Binder replacements against an archaeal Hsp90 ATPase activator homologue

The target is an archaeal Activator of Hsp90 ATPase homologue 1/2-like C-terminal domain-containing protein.

Target sequence: MATTIRQTVAFDAPPHAVFEALLDSRKHSAFTGQKASISRKVGGNVSAGEGYIHGRNLRIEQDKVIVQSWRTTDFKESDPDSQVMFHFSKKGDGTRLMFVHSKVPDRLAEEFRQGWIDYYWVPLKAYLESPTA

Starting binder, the first baseline: QEDLTKEEDKFLEEVLKEILKEIRKKFSNKSKKDLESIEGYQFYDPEFDEILVLILAGDGFSDHEEEIKEIARKVAKKYGIDVEVIVNFHPLQ

Modelled complex:
């Protein structure tokens, strides 16, 4: 059985800044505080969380959409990959992120739901408000 | 500005299902592959107190953006709610 996680997050930064923070390896590493290595190409490899997260870019629409296959070391070998979609739209002078994480194993869903908030959205807001963002 | 209850979330899922059904009905002359490309997601944004509907569709629908939005708004209004509709088009495989 699988769960779909749906979250919205508002950022005081334009879509390009939010998009780049999630796709650029150095920016991703900086705001999460953990090493990420992310190809910028469709079909390219994705690694984040110091190797905890692995995936592959499935679709990239500049400043609008990133879709990735996504799994962690907590996935069983028999678990198919989950999928994440980041959708960025302009909201005033900032960005509304609409986030969908589908095909999540039910046993991991509540941990991941809170994990996205704690390890991604909260630190990403702080990062984007800093002068170096 | 609080998150939705489980009952409210289920209600929005029902509205979303009807939205997708009406979109597919309107464009029933499209190919099966085109119709199967239509996906939707609903969100509540507590910061702006807005109900959002995100519609994803193959780029064969790209000339119909405003019509898709109107269908979504009209269905939602029938259920007594206002929605902000965002549509995104992508190439089919």
């Amino acid at each position: 059985m699988a769960t779909t996680i749906r979250q919205t997050v508002a950022f005081d930064a334009p879509p390009h800044a939010v998009f780049e923070a999630l796709l650029d390896s150095r920016k991703h590493s900086a705001f999460t505080g953990q090493k990420a290595s992310i190809s910028r190409k469709v079909g390219g490899n994705v690694s984040a969380g110091e190797g905890y997260i692995h995936g592959r870019n499935l679709r990239i629409e500049q400043d609008k959409v990133i879709v990735q296959s996504w799994r962690t070391t907590d996935f069983k070998e028999s678990d198919p990959d989950s999928q994440v979609m980041f959708h960025f739209s302009k909201k005033g002078d900032g960005t509304r992120l609409m986030f969908v994480h589908s095909k999540v194993p039910d046993r991991l869903a509540e941990e991941f739901r809170q994990g996205w908030i704690d390890y991604y959205w909260v630190p990403l807001k702080a990062y984007l408000e800093s002068p170096t963002a | 500005q609080e998150d939705l209850t489980k009952e409210e979330d289920k209600f929005l899922e029902e509205v979303l299902k009807e939205i997708l059904k009406e979109i597919r009905k309107k464009f029933s002359n499209k190919s099966k592959k085109d119709l199967e490309s239509i996906e939707g997601y609903q969100f509540y944004d507590p910061e702006f107190d807005e109900i959002l509907v995100l519609i994803l569709a193959g780029d064969g629908f790209s000339d119909h953006e405003e019509e898709i939005k109107e269908i979504a708004r009209k269905v939602a209004k029938k259920y007594g709610i206002d929605v902000e509709v965002i549509v995104n088009f992508h190439p089919l495989q």

All structures and binding effects here are predicted from computer models, not measured.

1. Binder Asp9 forms a salt bridge with target Arg6, and binder His90 rests against target Arg59. Does D9K+H90D give better predicted affinity than the baseline? Prediction: No, far poorer. Lys9 makes no lasting contact, and Asp90 pairs with Arg59 but sits near the target's Glu61. The lost bridge and the neighbouring negative charges probably both cost something.

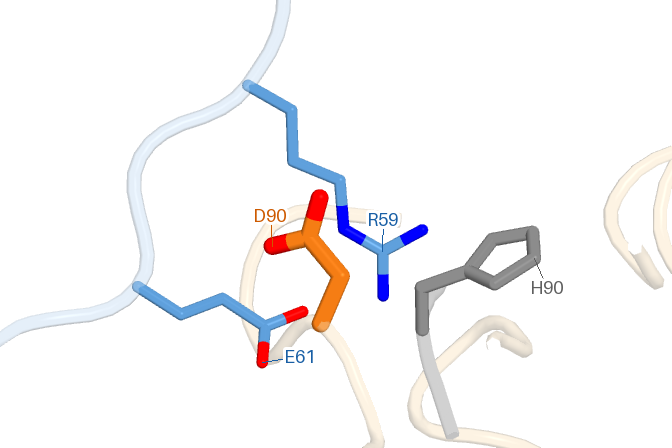
H90D beside target Arg59 and Glu61, with the old side chain gray, the new one orange and target residues blue. Each close-up shows one of several predicted models, with close polar atoms joined by dashes; the text counts only contacts that most of the models share.

2. Binder Tyr41 lies against target Val100, and Leu52 against target Arg96 and Met98. What is the verdict on Y41E+L52Y: tighter, looser or the same predicted binding? Prediction: Much looser. The mutant finds no reliable docking position, so any reason is tentative, but a charged glutamate seems a poor partner for valine.

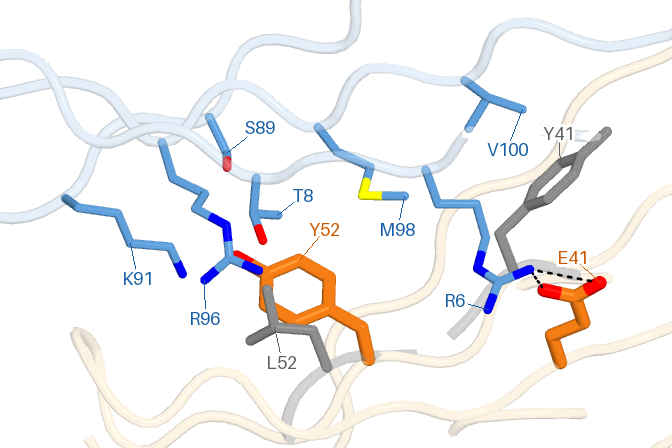
Y41E+L52Y with target residues including Arg96, Met98 and Val100.

3. Binder Asp45 pairs with target Arg96, while Leu54 touches target His87 and Met98. True or false: D45L+L54Q would boost predicted affinity? Prediction: False; it drops sharply. The model cannot place this mutant with confidence. Removing a charge partner and making a hydrophobic contact polar could each contribute.

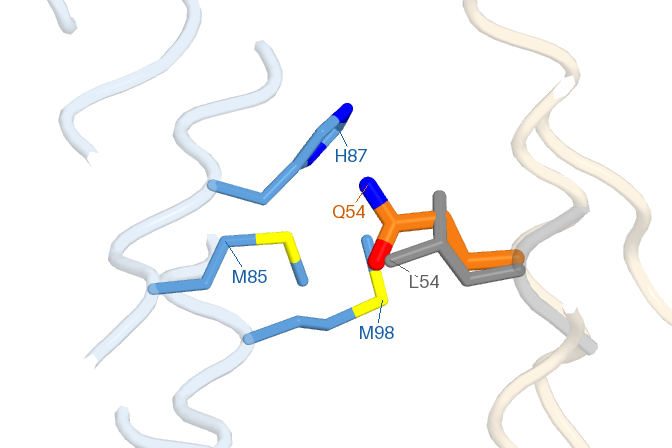
L54Q laid onto the earlier design's pose, with target Met85, His87 and Met98.

4. Binder Glu13 bridges to target Arg6, and Leu54 sits on target His87 and Met98. Is predicted binding lost with E13P+L54R? Prediction: Yes, it declines steeply. Again no dependable complex emerges. Proline may disrupt the binder's first helix, and arginine would bring charge into a largely nonpolar patch.

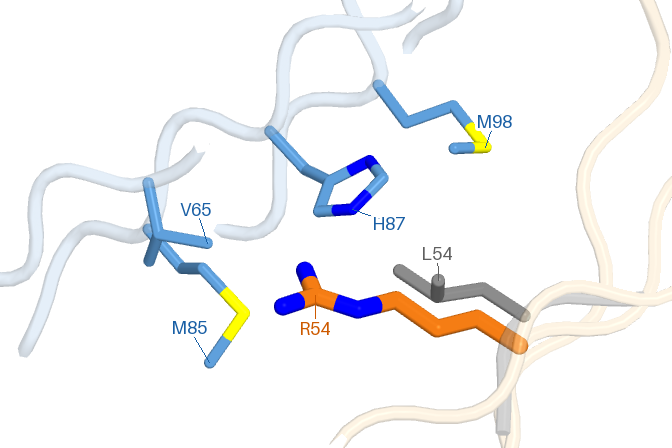
L54R with target Val65, Met85, His87 and Met98.

5. Binder Tyr41 contacts target Val100, and the loop residue Glu47 grazes target Ala10. How does Y41L+E47Y change predicted binding? Prediction: It erodes binding. Leu41 still meets Val100 and Tyr47 settles against Ala10, so the contacts offer no clear explanation.

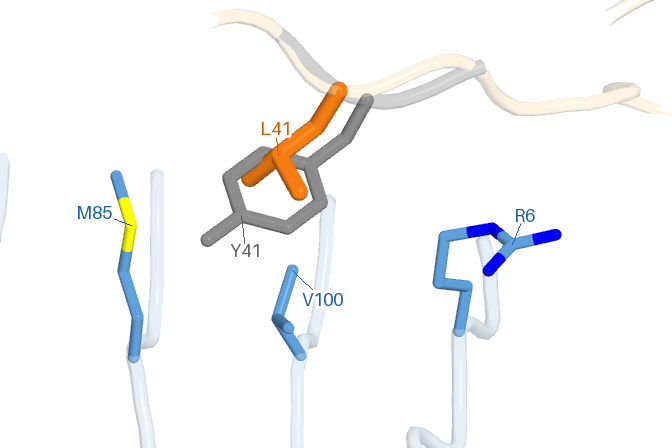
Y41L with target Arg6, Met85 and Val100.

6. On the binder's second strand, Leu52 touches target Arg96 and Met98, and Leu56 touches target Met85. With L52R+L56S, how would the binder be expected to fare? Prediction: Likely far worse than the baseline. Arg52 crowds the positive target residues Lys91 and Arg96, binder Glu50 loses its bridges to both, and Ser56 only brushes target Arg59. Repulsion and lost hydrophobic packing are plausible causes.

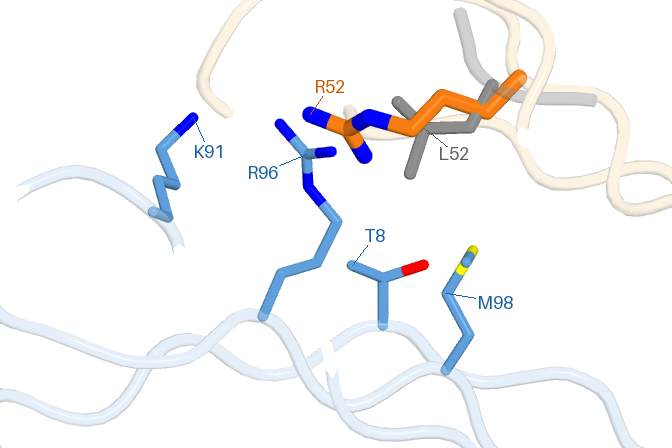
L52R with target Thr8, Lys91, Arg96 and Met98.

7. Binder Leu56 rests on target Met85, and His90 on target Arg59. Does L56F+H90F give better predicted affinity? Prediction: Yes, better, and this mutant becomes the baseline. Phe56 spans target Val65, Met85 and His87, while Phe90 stays against Arg59. Wider nonpolar coverage and an aromatic face for arginine may both help, though neither replacement is tested alone.

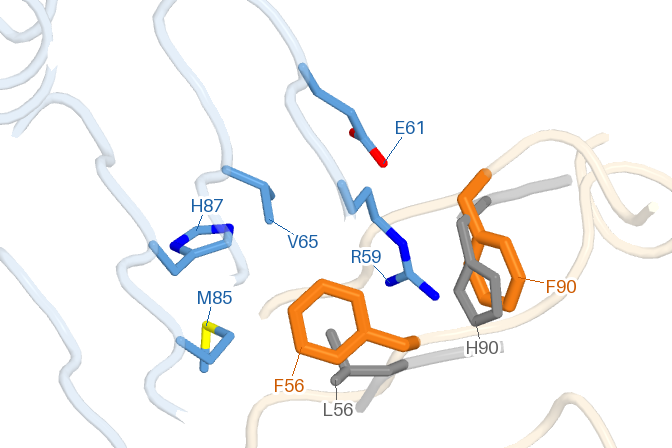
L56F+H90F with target Arg59, Glu61, Val65, Met85 and His87.

8. Binder Phe48 leans on target Lys91 from a loop, and Leu52 on target Arg96 and Met98. Is predicted binding tighter, looser or the same with F48Q+L52Q? Prediction: About the same, so the baseline stands. Both glutamines keep those contacts, and Gln52 hydrogen-bonds to target Thr8. That gain may offset the loss of bridges from binder Asp45 and Glu84 to Arg96.

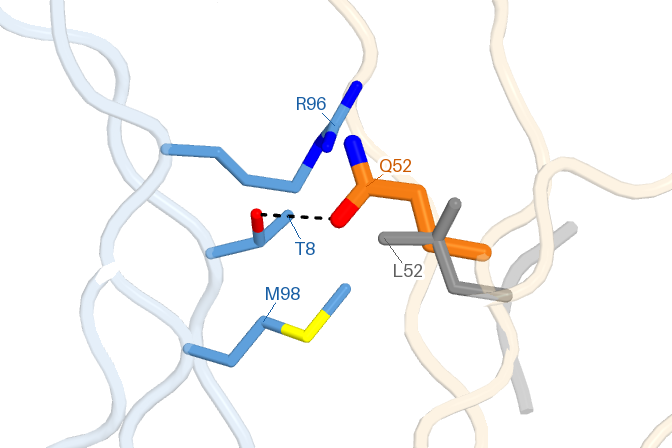
L52Q with target Thr8, Arg96 and Met98.

9. Binder Pro46 skims target Thr8, and Leu54 contacts target His87 and Met98. True or false: P46T+L54I would raise predicted affinity? Prediction: False; it stays roughly level, and neither replacement is kept. Thr46 has no stable partner, while Ile54 holds His87 but leaves Met98. Unlike glutamine or arginine, isoleucine keeps this position hydrophobic, which may be why it is tolerated.

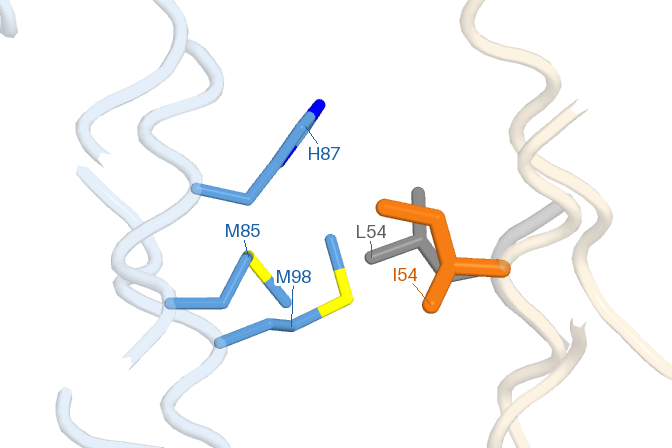
L54I with target Met85, His87 and Met98.

10. Binder Phe56 covers target Val65, Met85 and His87, while Asn88 hydrogen-bonds to target Glu61 and touches His87. Is predicted binding lost with F56Y+N88F? Prediction: Yes, it falls heavily. Tyr56 hydrogen-bonds to His87, and Phe88 spreads over target Glu61, Lys64, Val65 and His87. Despite the wider contact, a bulky ring may be a poor substitute for asparagine's bond to Glu61.

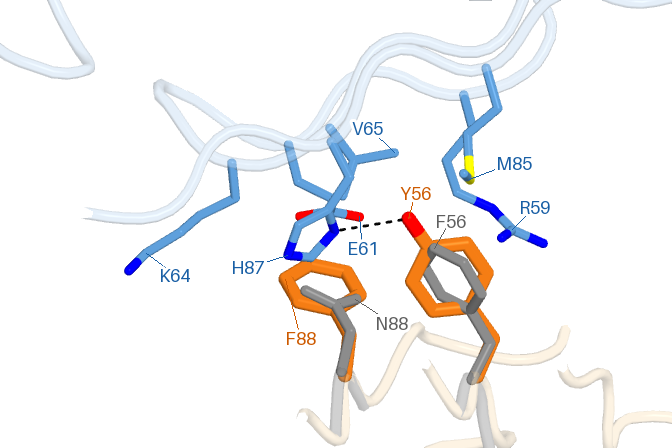
F56Y+N88F with target residues including Glu61, Lys64, Val65 and His87.

11. Binder Tyr41 now reaches target Met85 as well as Val100, and Phe90 lies on target Arg59. How does Y41L+F90E change predicted binding? Prediction: It erodes binding severely. Leu41 keeps only Val100, and Glu90 forms a salt bridge with Arg59. Both mutants carrying Leu41 do poorly, as do both with an acid at 90, suggesting that aromatic rings suit these positions better.

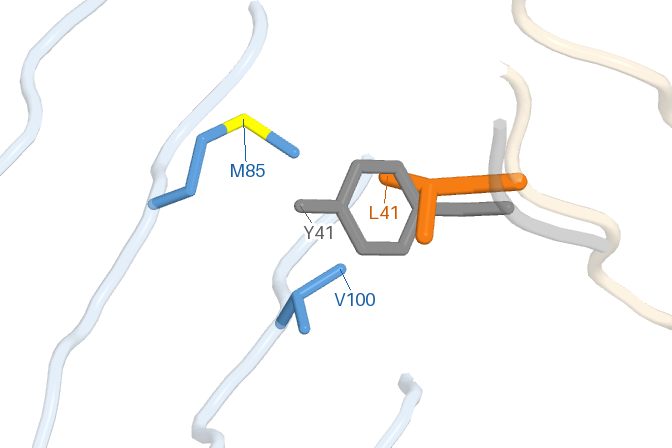
Y41L with target Met85 and Val100.

12. Binder Glu13 pairs with target Arg6, and Asn88 bonds to target Glu61. With E13R+N88D, how would the binder be expected to fare? Prediction: Likely worse than the baseline. Asp88 trades Glu61 for a bridge to target Lys64 and a hydrogen bond to target His87. Arg13 probably repels Arg6, which also loses its backbone hydrogen bond with binder Gln42.

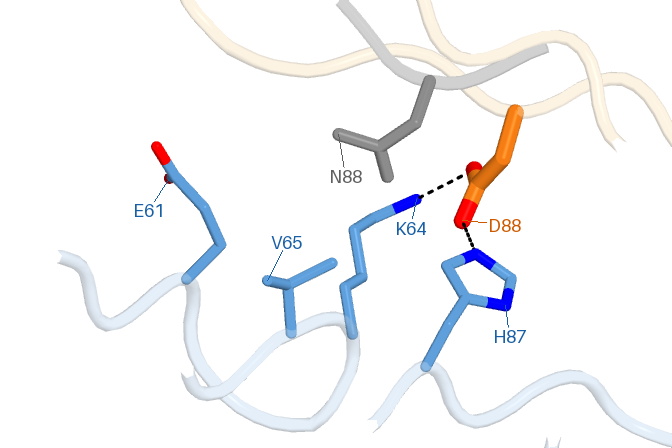
N88D with target Glu61, Lys64, Val65 and His87.

13. Binder Leu52 touches target Arg96 and Met98, and Phe90 touches target Arg59. Does L52Q+F90Y give better predicted affinity? Prediction: No, about equal, and the baseline is unchanged. Gln52 again gains a hydrogen bond to target Thr8 as binder Asp45 and Glu84 let go of Arg96. Tyr90 stays on Arg59, so either ring appears to serve there.

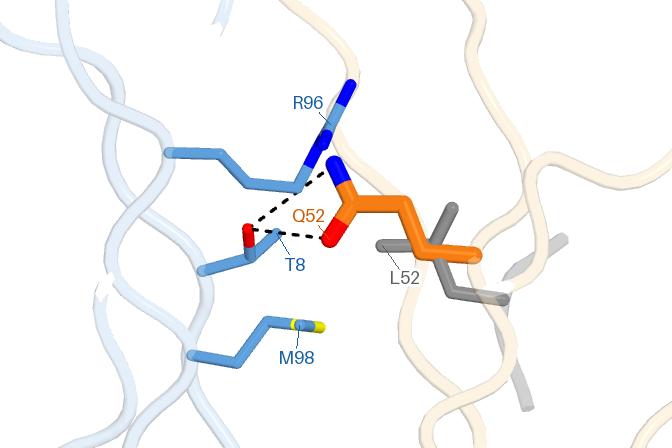
L52Q with target Thr8, Arg96 and Met98.

14. On the binder's first strand, Tyr41 covers target Met85 and Val100, and Tyr44 lightly touches target Thr8. What is the verdict on predicted binding for Y41E+Y44L? Prediction: Much looser. The binder shifts, Leu44 finds no regular partner, and Glu41 pairs with target Arg6 while binder Glu13 loses its bridge there. Giving up Tyr41's nonpolar contacts probably loosens this strand's hold.

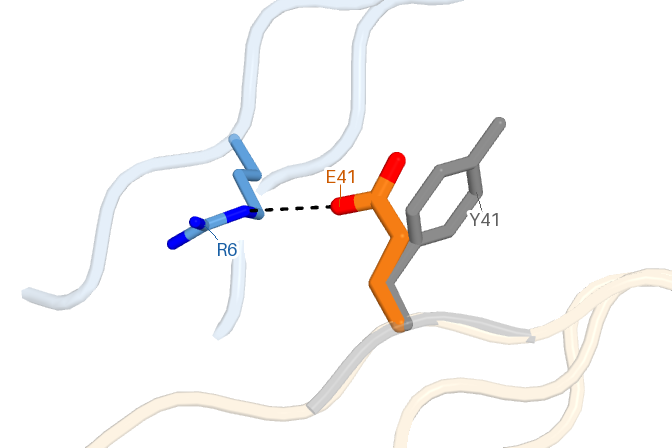
Y41E near target Arg6, with the old binder laid onto the new pose.

15. Binder Asp3 sits in a loop with no consistent partner, and Phe43 lies across target Arg6, Gln7, Thr8, Met98 and Val100. True or false: D3E+F43L would boost predicted affinity? Prediction: True, it goes up, making this mutant the baseline. The longer Glu3 reaches target Arg113 for a salt bridge. Leu43 keeps Arg6, Met98 and Val100, and binder Tyr44 regains a backbone hydrogen bond to Thr8. The smaller side chain may let the strands pair more closely, but the credit cannot be divided.

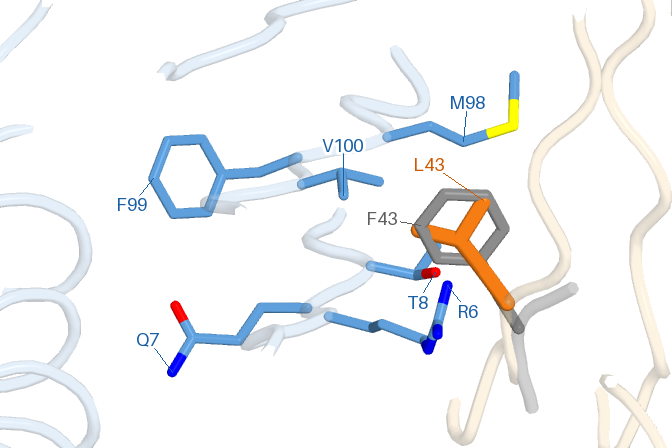
F43L with target residues including Arg6, Thr8, Met98 and Val100.

16. Binder Gln42 rests against target Arg6, and Phe56 against target Val65 and Met85. Is predicted binding lost with Q42E+F56E? Prediction: Yes, it declines. Glu42 bridges to Arg6, though binder Asp9 stops doing so. Glu56 pairs with target Arg59 but lies near target Glu61 and abandons the nonpolar patch, which probably outweighs the new bridges.

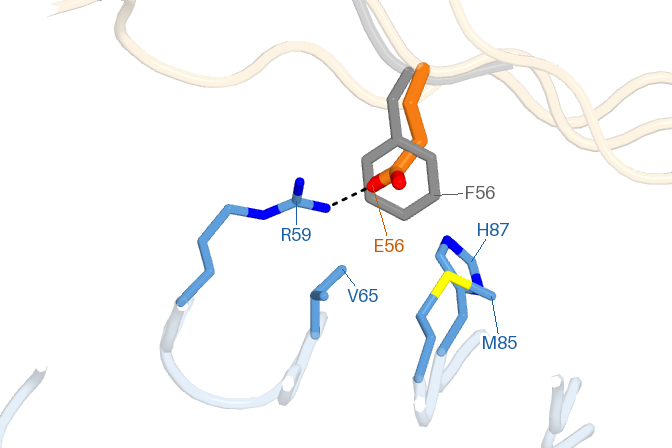
F56E with target Arg59, Val65, Met85 and His87.

17. Binder Phe48 contacts target Lys91, and Phe90 contacts target Arg59. How does F48Y+F90Q change predicted binding? Prediction: It greatly erodes binding. Tyr48 keeps Lys91 and adds target Arg96, but Gln90 leaves Arg59 and scarcely reaches target Leu58 and Gln83. Binder Glu3 and Glu50 also lose bridges. Since position 48 tolerated glutamine, the missing ring at 90 is the likelier cause.

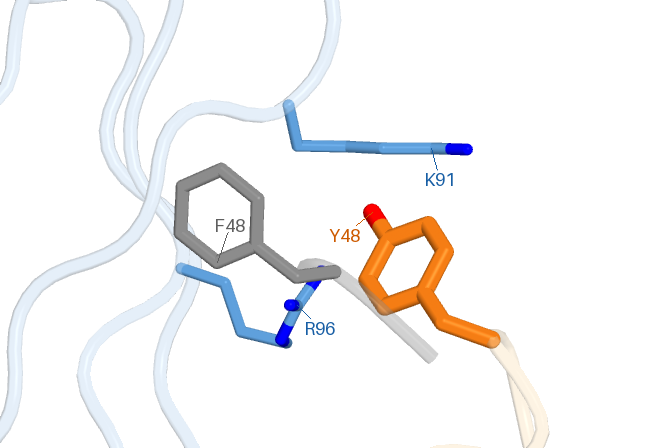
F48Y near target Lys91 and Arg96, with the old binder laid onto the new pose.

18. Binder Glu3 pairs with target Arg113, and Leu52 sits on target Arg96 and Met98. With E3R+L52Y, how would the binder be expected to fare? Prediction: Likely worse than the baseline. Arg3 bridges to target Glu110 but remains beside the positive Arg113. Tyr52 hydrogen-bonds to Arg96, which loses its bridges to binder Glu50 and Glu84, perhaps because the ring gets in their way.

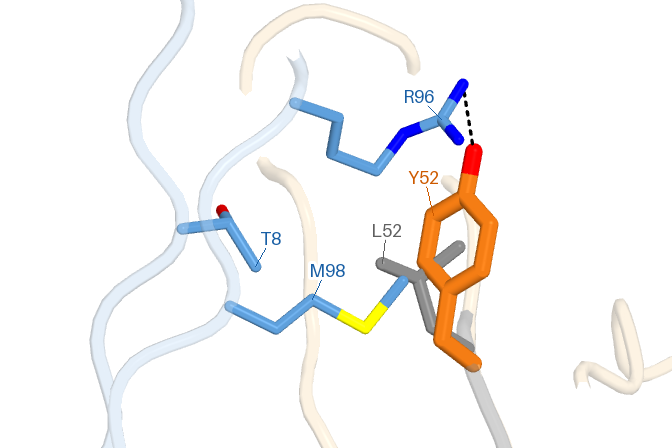
L52Y with target Thr8, Arg96 and Met98.

19. Binder Gln42 touches target Arg6, and Phe48 touches target Lys91. Does Q42H+F48W give better predicted affinity? Prediction: No, about equal, so the baseline remains. His42 adds hydrogen bonds to Arg6, and Trp48 stays on Lys91. Both positions seem permissive, and the extra bonds bring no clear benefit.

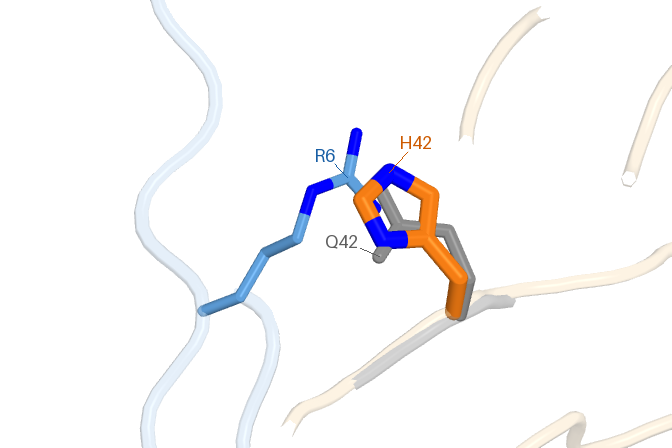
Q42H with target Arg6.

The best design overall is mutant 15, which carries D3E+F43L+L56F+H90F. Its interface is modelled with confidence, and it is predicted to bind far better than the starting binder.

Final sequence: QEELTKEEDKFLEEVLKEILKEIRKKFSNKSKKDLESIEGYQLYDPEFDEILVLIFAGDGFSDHEEEIKEIARKVAKKYGIDVEVIVNFFPLQ

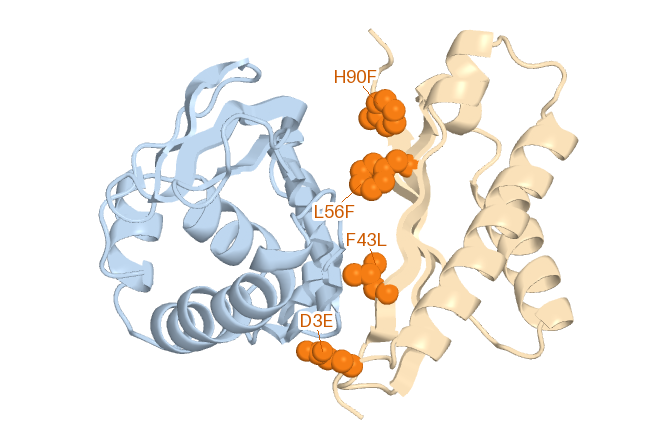
The whole final complex, with the target pale blue, the binder pale orange and side chains that differ from the start as orange spheres.

The predictions favor a binder that lays hydrophobic side chains across the target's strands at Val65, Met85, His87, Met98 and Val100. On the binder, that means tyrosine at 41, leucine at 43, leucine or isoleucine at 54, phenylalanine at 56 and the retained Ile86. Position 90 favors phenylalanine or tyrosine against target Arg59. Binder Asn88 supplies a hydrogen bond to target Glu61, and the backbone of binder Tyr44 pairs with target Thr8.

Around this core, the predictions favor acidic binder residues facing the target's positive charges: Glu3 for Arg113, Asp9 and Glu13 for Arg6, and Asp45, Glu50 and Glu84 for the Lys91 and Arg96 region. Binder positions 42 and 48 allow some variety, and 52 accepts leucine or glutamine.

Since replacements come in pairs, the cautions are inferences. The predictions argue against positive charge at binder positions 3, 9, 13 or 52, tyrosine at 52, a bulky ring at 88, and strongly polar or charged side chains at 54 or 56. They also disfavor acids at 41, 56 and 90, where a new salt bridge does not appear to make up for a lost ring.